Q: What is the starting design, and how does it sit on its target?

Target, an ABM domain-containing protein or one domain of it: MAKAYLQITLKINAPEREAATKVYTAYKEPFLSGISGAVSKELLVRDEDVQVLHGFTSEADAKAYLESDLFTNDVVVGLKDLLQAEPEIRIYSTF

Starting nanobody: DVQLQASGGGSVQAGGSLRLSCVASQNVSRLLSMGWYRQVPGSQRERVALIAFGYIDYAGSVEGRFTISRDNAKNSIYLQMNNLKPEDSAVYYCRAGASSEYWGQGTQVTVSS

Here is the predicted structure of the unmutated complex.
């Protein structure tokens, strides 16, 4: 069960949403199988933005993921040209 | 590969301050995550501060005393260390996210009681 959640909120305009979804899909299984403490990954969508919600077994694992090559390849390489603003990053513990 | 050079270490009395600098060898996008780490001989490196876009996190042992900042125009991050304690003595390193194996040379911080 997740004890922490990492929210990465991304401003992506409607024409770029299909490309962003493909990046999300490409990195989902590598995240779930290769990142220490990863338990879930979901793409949340609304008109104004999208959010990738990551579940982790600990806050420490969520923070370590932010320094991983996978995070860099997903957000910095895979999404860079689609983003309208810097990603917003928040980490929460479950109550 | 991005190469990072940490500097600004030195000797200081307990209660004093130091400011560390880390300069990237090439243009580092503000999209990369960057951090400060420290290591005492015989121990594993400990993350002291992390900055990822607007997200900032500190180790509990330094929170309230250390401040990380980033200047994208200069491809640099900084660590302002106030109210230094002898247990802060270590070699300090900086790291960028995509720079998986290279730590570069660190900068020694020594705090006298």
């Amino acid at each position: 069960m997740a004890k922490a959640y990492l929210q990465i909120t991304l401003k992506i305009n409607a024409p770029e949403r299909e490309a962003a979804t493909k990046v999300y899909t490409a990195y989902k299984e590598p995240f779930l199988s290769g990142i220490s403490g990863a338990v879930s990954k979901e793409l949340l969508v609304r008109d104004e933005d999208v959010q990738v919600l990551h579940g982790f077994t600990s806050e420490a694992d969520a923070k370590a993921y932010l320094e991983s090559d996978l995070f860099t390849n997903d957000v910095v390489v895979g999404l860079k040209d689609l983003l309208q603003a810097e990603p917003e990053i928040r980490i929460y513990s479950t109550f | 590969d991005v190469q990072l050079q940490a500097s600004g270490g030195g000797s200081v009395q307990a209660g004093g301050s130091l400011r560390l600098s880390c300069v990237a060898s090439q243009n580092v996008s503000r999209l990369l995550s960057m951090g400060w780490y420290r290591q005492v001989p015989g121990s594993q490196r400990e993350r002291v501060a992390l900055i990822a876009f607007g997200y900032i996190d500190y180790a509990g042992s330094v929170e309230g005393r250390f401040t990380i900042s980033r200047d994208n125009a200069k491809n640099s991050i900084y660590l302002q260390m106030n109210n230094l304690k002898p247990e802060d003595s270590a070699v300090y390193y900086c790291r960028a996210g995509a720079s998986s194996e290279y730590w570069g040379q660190g900068t020694q911080v020594t705090v006298s009681s």

A: All structures and outcomes here are computed, not measured, with each effect judged by comparing predicted interfaces. Numbering is sequential along each chain, with no antibody scheme.

The nanobody covers a helical stretch of the target and a neighbouring strand. In CDR1, Leu32 rests on target Val76, and Ser33 hydrogen-bonds to the backbone of target Leu66. In CDR2, Phe53 lies against target Val75, Pro87 and Ile89, Tyr55 against target Leu66, Ile89 and Ile91, and Asp57 forms a salt bridge with target Lys63. Binder Tyr37, Arg47 and Leu50 surround target Glu67. Each step is compared with the parent sequence, the best design so far.

Q: What does p.Leu32Val do in CDR1?

A: It is expected to enhance affinity, and it enters the parent sequence. Valine keeps leucine's contact with target Val76 and adds Thr72. Binder Ala52 now meets target Leu66, while binder Phe53 trades target Val75 for Val76. The shorter side chain probably lets the loops settle closer to the helix.

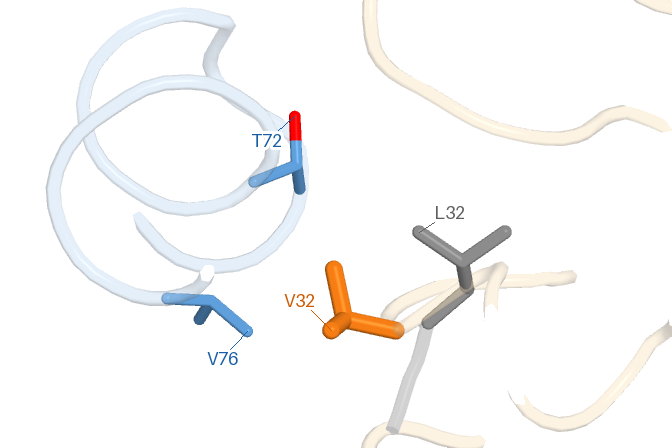
Close-up of p.Leu32Val with target Thr72 and Val76, showing the old side chain in gray, the new one in orange and target residues in blue. The close-ups each come from a single predicted structure, whose polar contacts are dashed; the text goes by what most predictions agree on, which may be fewer bonds.

Q: And p.Gly97Lys, in CDR3?

A: Affinity is expected to fall, so glycine stays. Glycine only grazes target Glu67, whereas lysine forms a salt bridge with target Asp69 and both touches and hydrogen-bonds to Thr72. However, binder Ala52 loses target Leu66. The new polar contacts may not repay the cost of fitting a long side chain here.

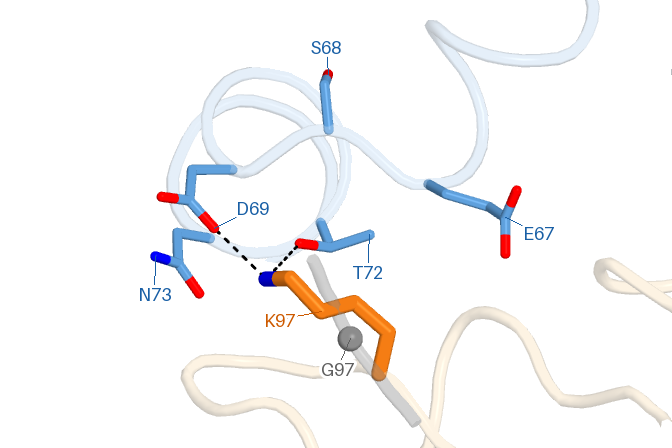
The p.Gly97Lys edit with target Glu67, Ser68, Asp69, Thr72 and Asn73.

Q: What about p.Ala98Arg, next door?

A: Predicted affinity is essentially unchanged, and the edit is not kept. Alanine makes a backbone-to-backbone hydrogen bond with target Glu67 and lies against Ser68 and Asp69. Arginine merely brushes Asp69. The contacts do not explain why that loss costs so little.

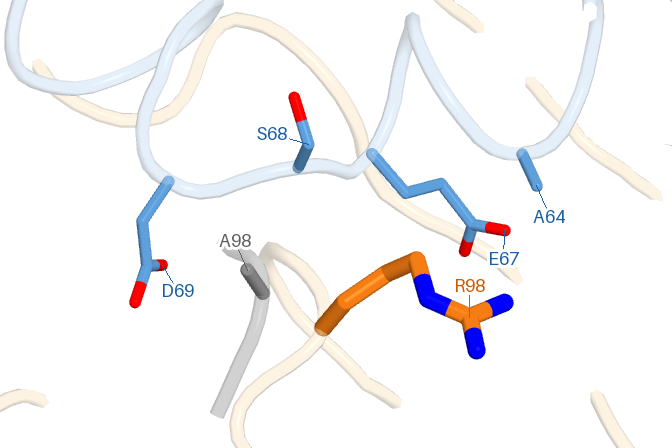
The p.Ala98Arg edit with target Ala64, Glu67, Ser68 and Asp69.

Q: How does p.Ala52Gly + p.Phe53Tyr fare in CDR2?

A: The pair is expected to reduce affinity sharply and is dropped. In the parent sequence, Ala52 touches target Leu66, and Phe53 sits against target Phe71, Val76, Glu86 and Pro87. The variant has no reliable placement. Removing a methyl group or adding a hydroxyl could each disturb this largely nonpolar patch, but their effects cannot be separated.

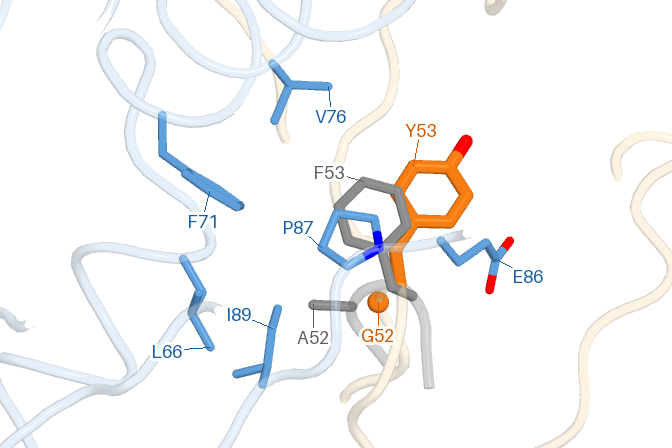
The p.Ala52Gly + p.Phe53Tyr variant laid onto the earlier pose, with target Leu66, Phe71, Val76, Glu86, Pro87 and Ile89.

Q: What happens with p.Tyr55Leu, also in CDR2?

A: A large loss of affinity is expected, so tyrosine remains. Its ring spans target Leu66, Ile89 and Ile91, bridging helix and strand. With leucine, the binding arrangement becomes uncertain, suggesting that hydrophobicity alone cannot replace a broad, flat ring.

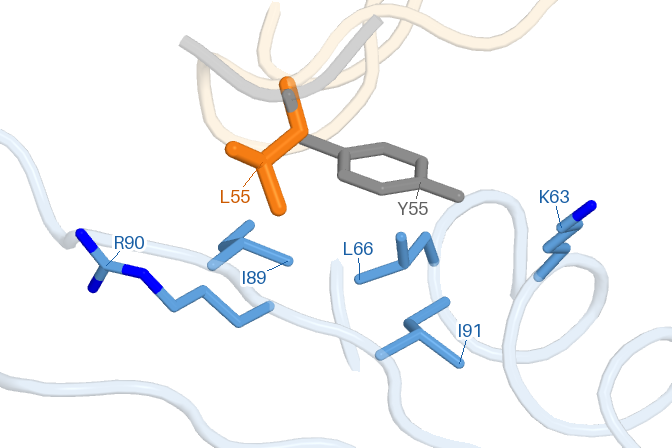
The p.Tyr55Leu variant laid onto the earlier pose, with target Lys63, Leu66, Ile89, Arg90 and Ile91.

Q: Back in CDR3, what does p.Ala98Gly do?

A: This edit is expected to enhance affinity and is carried forward. Glycine gives up alanine's contacts with target Ser68 and Asp69 but retains the backbone hydrogen bond to Glu67. Its conformational freedom may let the loop make that bond with less strain.

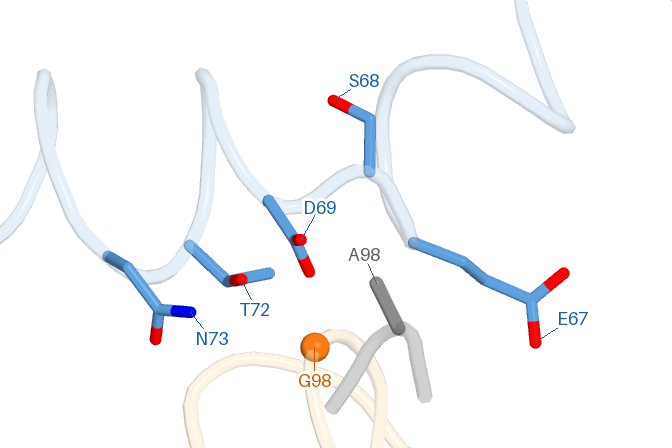
The p.Ala98Gly edit with target Glu67, Ser68, Asp69, Thr72 and Asn73.

Q: And p.Asp57Asn, in CDR2?

A: It is expected to reduce affinity greatly and is discarded. Aspartate lies against target Lys63 and forms a salt bridge with it, while the asparagine variant cannot be placed with confidence. The two side chains are similar in size, so the missing negative charge is the likely cause.

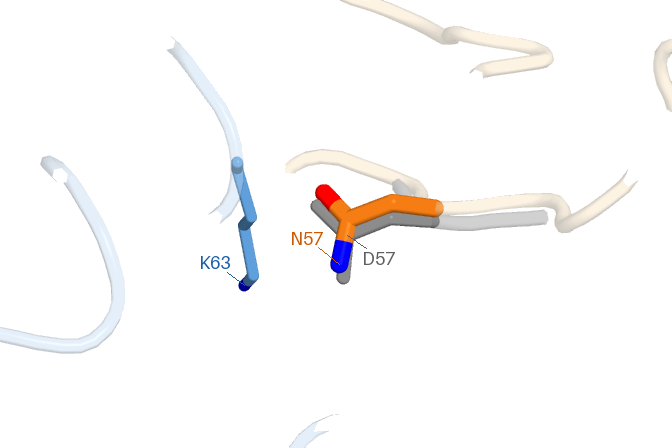
The p.Asp57Asn variant laid onto the earlier pose, with target Lys63.

Q: What comes of p.Ala52Lys + p.Gly54His in the same loop?

A: Expected affinity drops steeply, and neither edit is kept. Ala52 contacts target Leu66, Gly54 skims target Glu86, and the variant has no dependable pose. Lysine may bring charge into a nonpolar site, or histidine may distort a turn that needs glycine. This step cannot tell which.

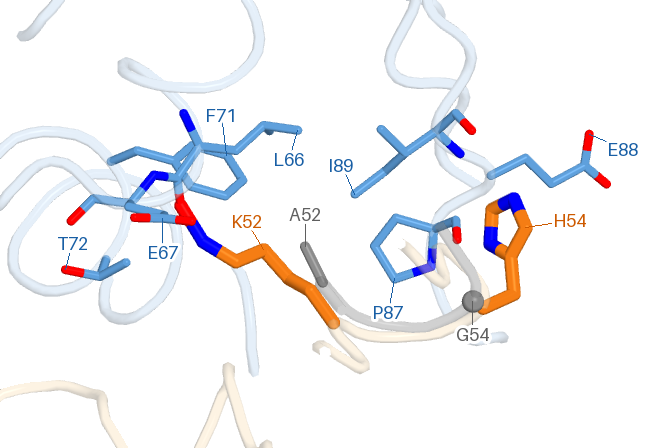
The p.Ala52Lys + p.Gly54His edits with target Leu66, Glu67, Phe71, Thr72, Pro87, Glu88 and Ile89.

Q: How does p.Gly97Lys behave now that its neighbour is Gly98?

A: Again it is expected to reduce affinity and is left out. Glycine lightly touches target Glu67 and Thr72, while lysine engages Asp69 and Thr72 as before. Binder Arg95 gains a salt bridge with target Glu67, but binder Gly98 swaps its backbone bond to Glu67 for one to Thr72. Both attempts suggest that lysine makes its contacts by shifting the surrounding fit.

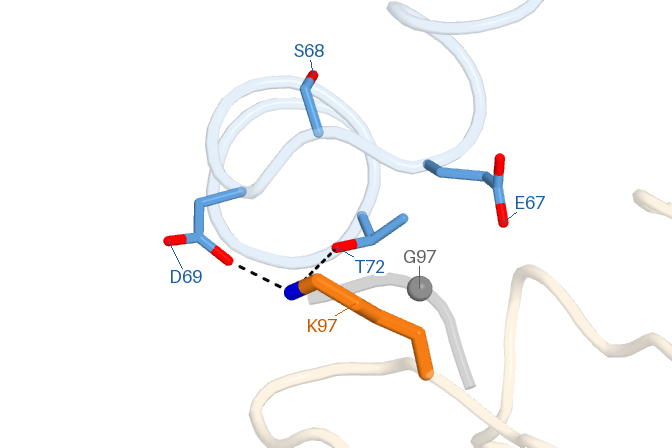
The p.Gly97Lys edit with target Glu67, Ser68, Asp69 and Thr72.

Q: What about p.Ala52Val + p.Ser100Asn, in CDR2 and CDR3?

A: Together they are expected to enhance affinity, and both join the parent sequence. Where alanine touches only target Leu66, valine also reaches Phe71 and Ile89. Position 100 has no consistent target contact before or after. Elsewhere, binder Ser29 gains hydrogen bonds to target Asn73 and the Thr72 backbone, and binder Arg95 forms a salt bridge with target Glu67. Better filling of the hydrophobic site is a plausible reason, though neither edit is tested alone.

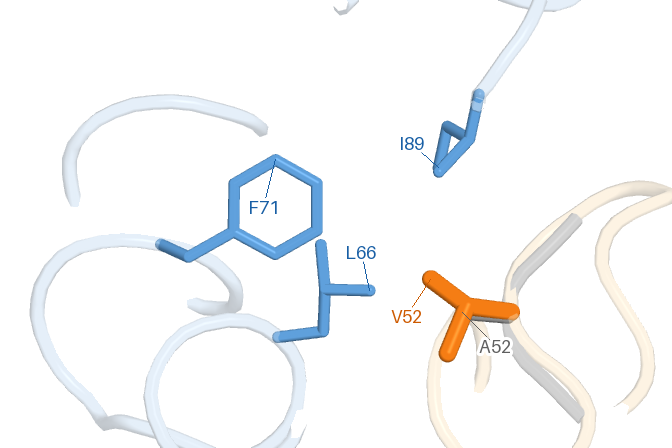
The p.Ala52Val edit with target Leu66, Phe71 and Ile89.

Q: What does p.Ser99Asn do in CDR3?

A: No real change in affinity is expected, so serine stays. Serine hydrogen-bonds to target Asp69 through both its backbone and its side chain. Asparagine keeps the former bond, points its side chain at the Asp69 backbone and rests against that residue. Either small polar residue seems to serve.

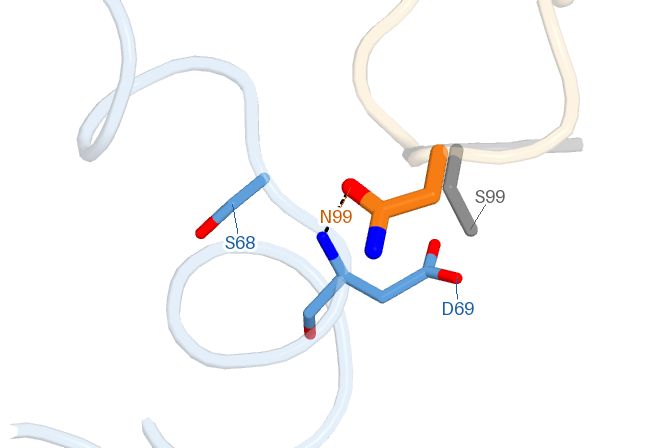
The p.Ser99Asn edit with target Ser68 and Asp69.

Q: And p.Ser33Leu, in CDR1?

A: Affinity is expected to fall markedly, and the edit is set aside. Leucine cannot make serine's hydrogen bond to the backbone of target Leu66 and leans on Glu67 instead. Binder Ser29 loses its bonds to target Thr72 and Asn73, and binder Val32 loses Thr72, as though the extra bulk pushes CDR1 away.

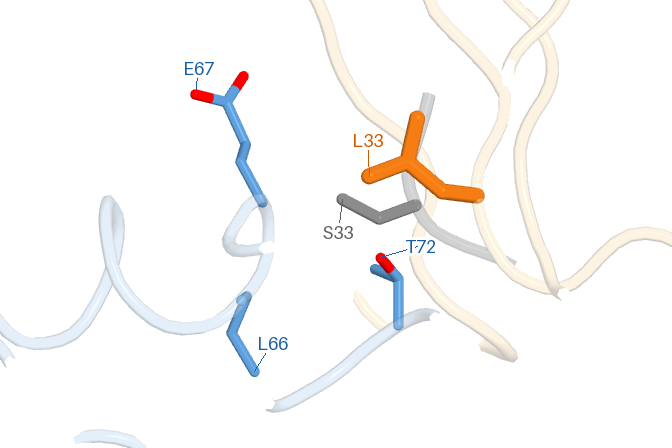
The p.Ser33Leu edit with target Leu66, Glu67 and Thr72.

Q: What is the effect of p.Tyr55Lys?

A: It is expected to reduce affinity severely and is not adopted. Tyrosine's contacts with target Leu66, Ile89 and Ile91 give way to an uncertain pose. A narrow, charged side chain is probably a poor cover for these nonpolar residues.

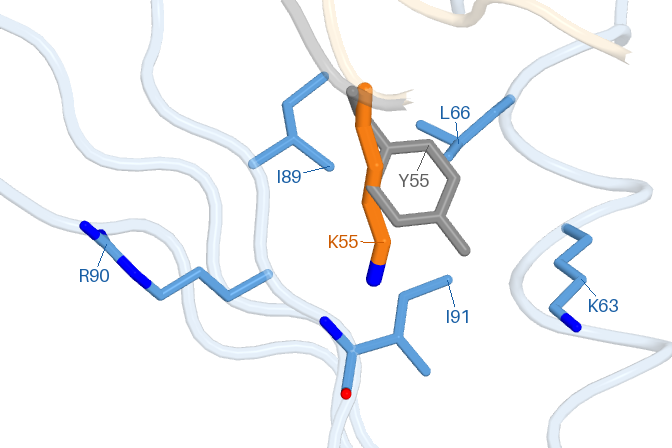
The p.Tyr55Lys variant laid onto the earlier pose, with target Lys63, Leu66, Ile89, Arg90 and Ile91.

Q: And p.Tyr55Met?

A: Here too a large reduction in affinity is expected, and tyrosine is retained. Methionine is hydrophobic and flexible, yet it yields no trustworthy placement on the patch that tyrosine covers. As with leucine, the ring's shape appears to be what is missing.

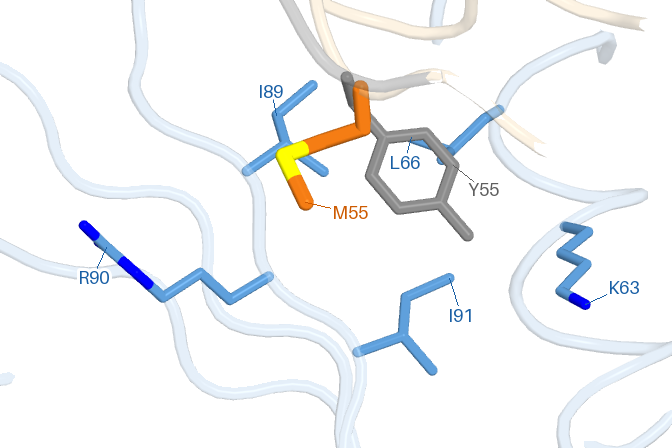
The p.Tyr55Met variant laid onto the earlier pose, with target Lys63, Leu66, Ile89, Arg90 and Ile91.

Q: How does p.Ser29Phe fare in CDR1?

A: Much lower affinity is expected, so the parent sequence stands. Serine hydrogen-bonds to target Asn73 and the Thr72 backbone, whereas phenylalanine rests on target Val77. That hydrophobic contact apparently does not make up for the lost polar attachment.

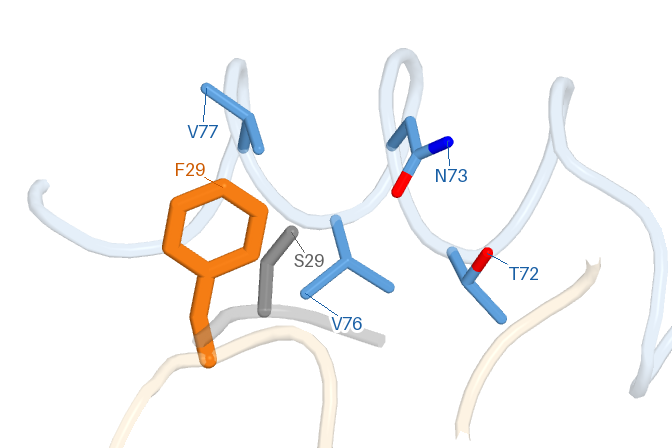
The p.Ser29Phe edit with target Thr72, Asn73, Val76 and Val77.

Q: What about p.Val52Tyr + p.Gly98Lys?

A: The combination is expected to reduce affinity heavily and is dropped. Val52 fits against target Leu66, Phe71 and Ile89, and Gly98 bonds to the target Glu67 backbone, but the variant has no reliable pose. Tyrosine may overfill the site, especially since a long basic residue at position 98 is tolerated in an earlier step. Still, neither edit is isolated.

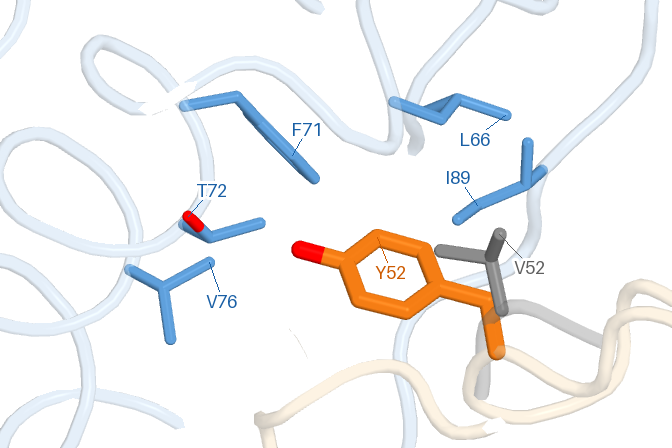
The p.Val52Tyr edit with target Leu66, Phe71, Thr72, Val76 and Ile89.

Q: What does p.Tyr55Arg do?

A: A steep decline in affinity is expected, and the edit is not kept. No convincing arrangement replaces tyrosine's fit on target Leu66, Ile89 and Ile91. Arginine has a flat end group, but it is charged and probably cannot stand in for an aromatic ring here.

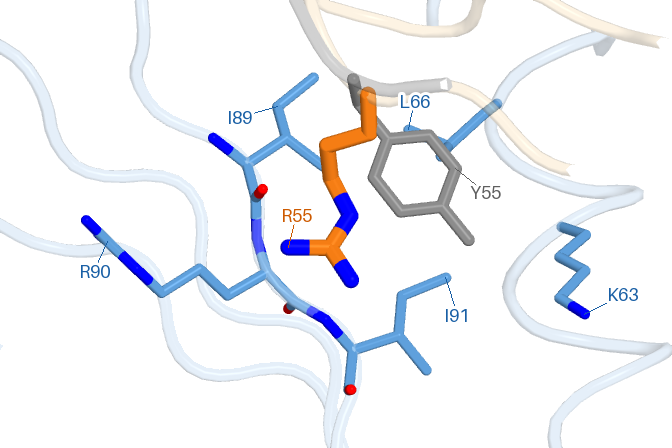
The p.Tyr55Arg variant laid onto the earlier pose, with target Lys63, Leu66, Ile89, Arg90 and Ile91.

Q: And p.Ser33Val?

A: It is expected to reduce affinity drastically, so serine remains. Valine has no hydroxyl to bond with the target Leu66 backbone, and the complex is no longer confidently placed. Taken with leucine, this suggests that the position needs a small hydrogen-bond donor.

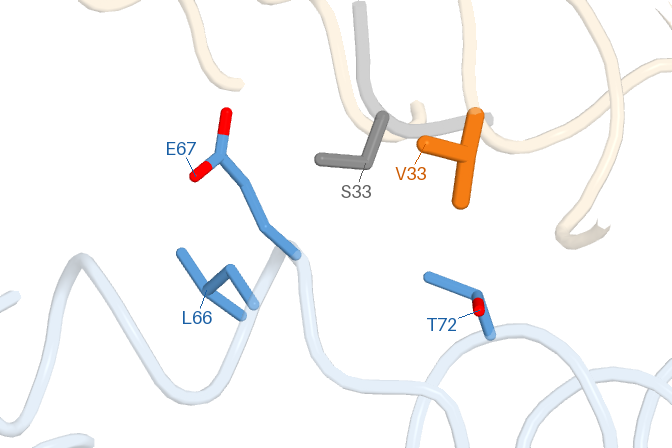
The p.Ser33Val edit with target Leu66, Glu67 and Thr72.

Q: Which design comes out best overall?

A: The one carrying p.Leu32Val + p.Ala52Val + p.Ala98Gly + p.Ser100Asn. Its interface is confidently predicted, and its expected affinity is far above that of the start.

Final nanobody: DVQLQASGGGSVQAGGSLRLSCVASQNVSRLVSMGWYRQVPGSQRERVALIVFGYIDYAGSVEGRFTISRDNAKNSIYLQMNNLKPEDSAVYYCRAGGSNEYWGQGTQVTVSS

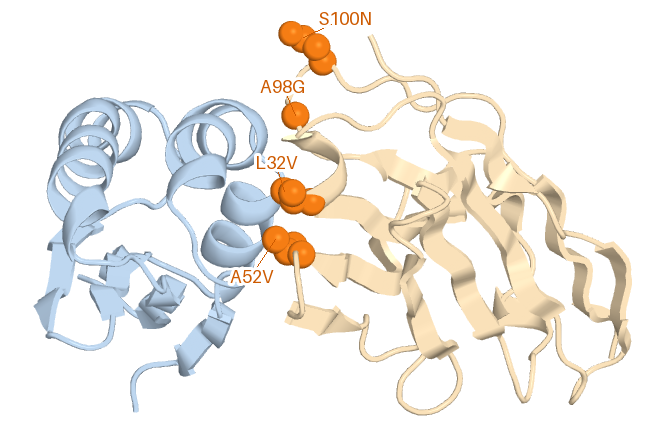
The whole final complex, with the target in pale blue, the binder in pale orange and side chains that differ from the start as orange spheres.

Q: What does this target want from a binder?

A: The predictions favor closely fitted nonpolar side chains over target Leu66, Phe71, Val76, Ile89 and Ile91. On the binder, that means the aromatic ring of Tyr55 and compact Val32, along with Phe53 and Val52, though those two are only ever edited alongside another position.

Around this patch, they favor small hydrogen-bonding residues at binder positions 29 and 33, and a negative charge at 57 facing target Lys63. Target Glu67 is held by binder Tyr37, Leu50, Arg95 and the Gly98 backbone. Glycine is preferred at binder positions 97 and 98, while serine or asparagine at 99 suits target Asp69.

They disfavor nonaromatic replacements for Tyr55, hydrophobic residues in place of Ser29 or Ser33, neutralizing Asp57, and lysine at 97, despite its added salt bridge. Large side chains at 52 also look risky, although that evidence comes only from paired edits.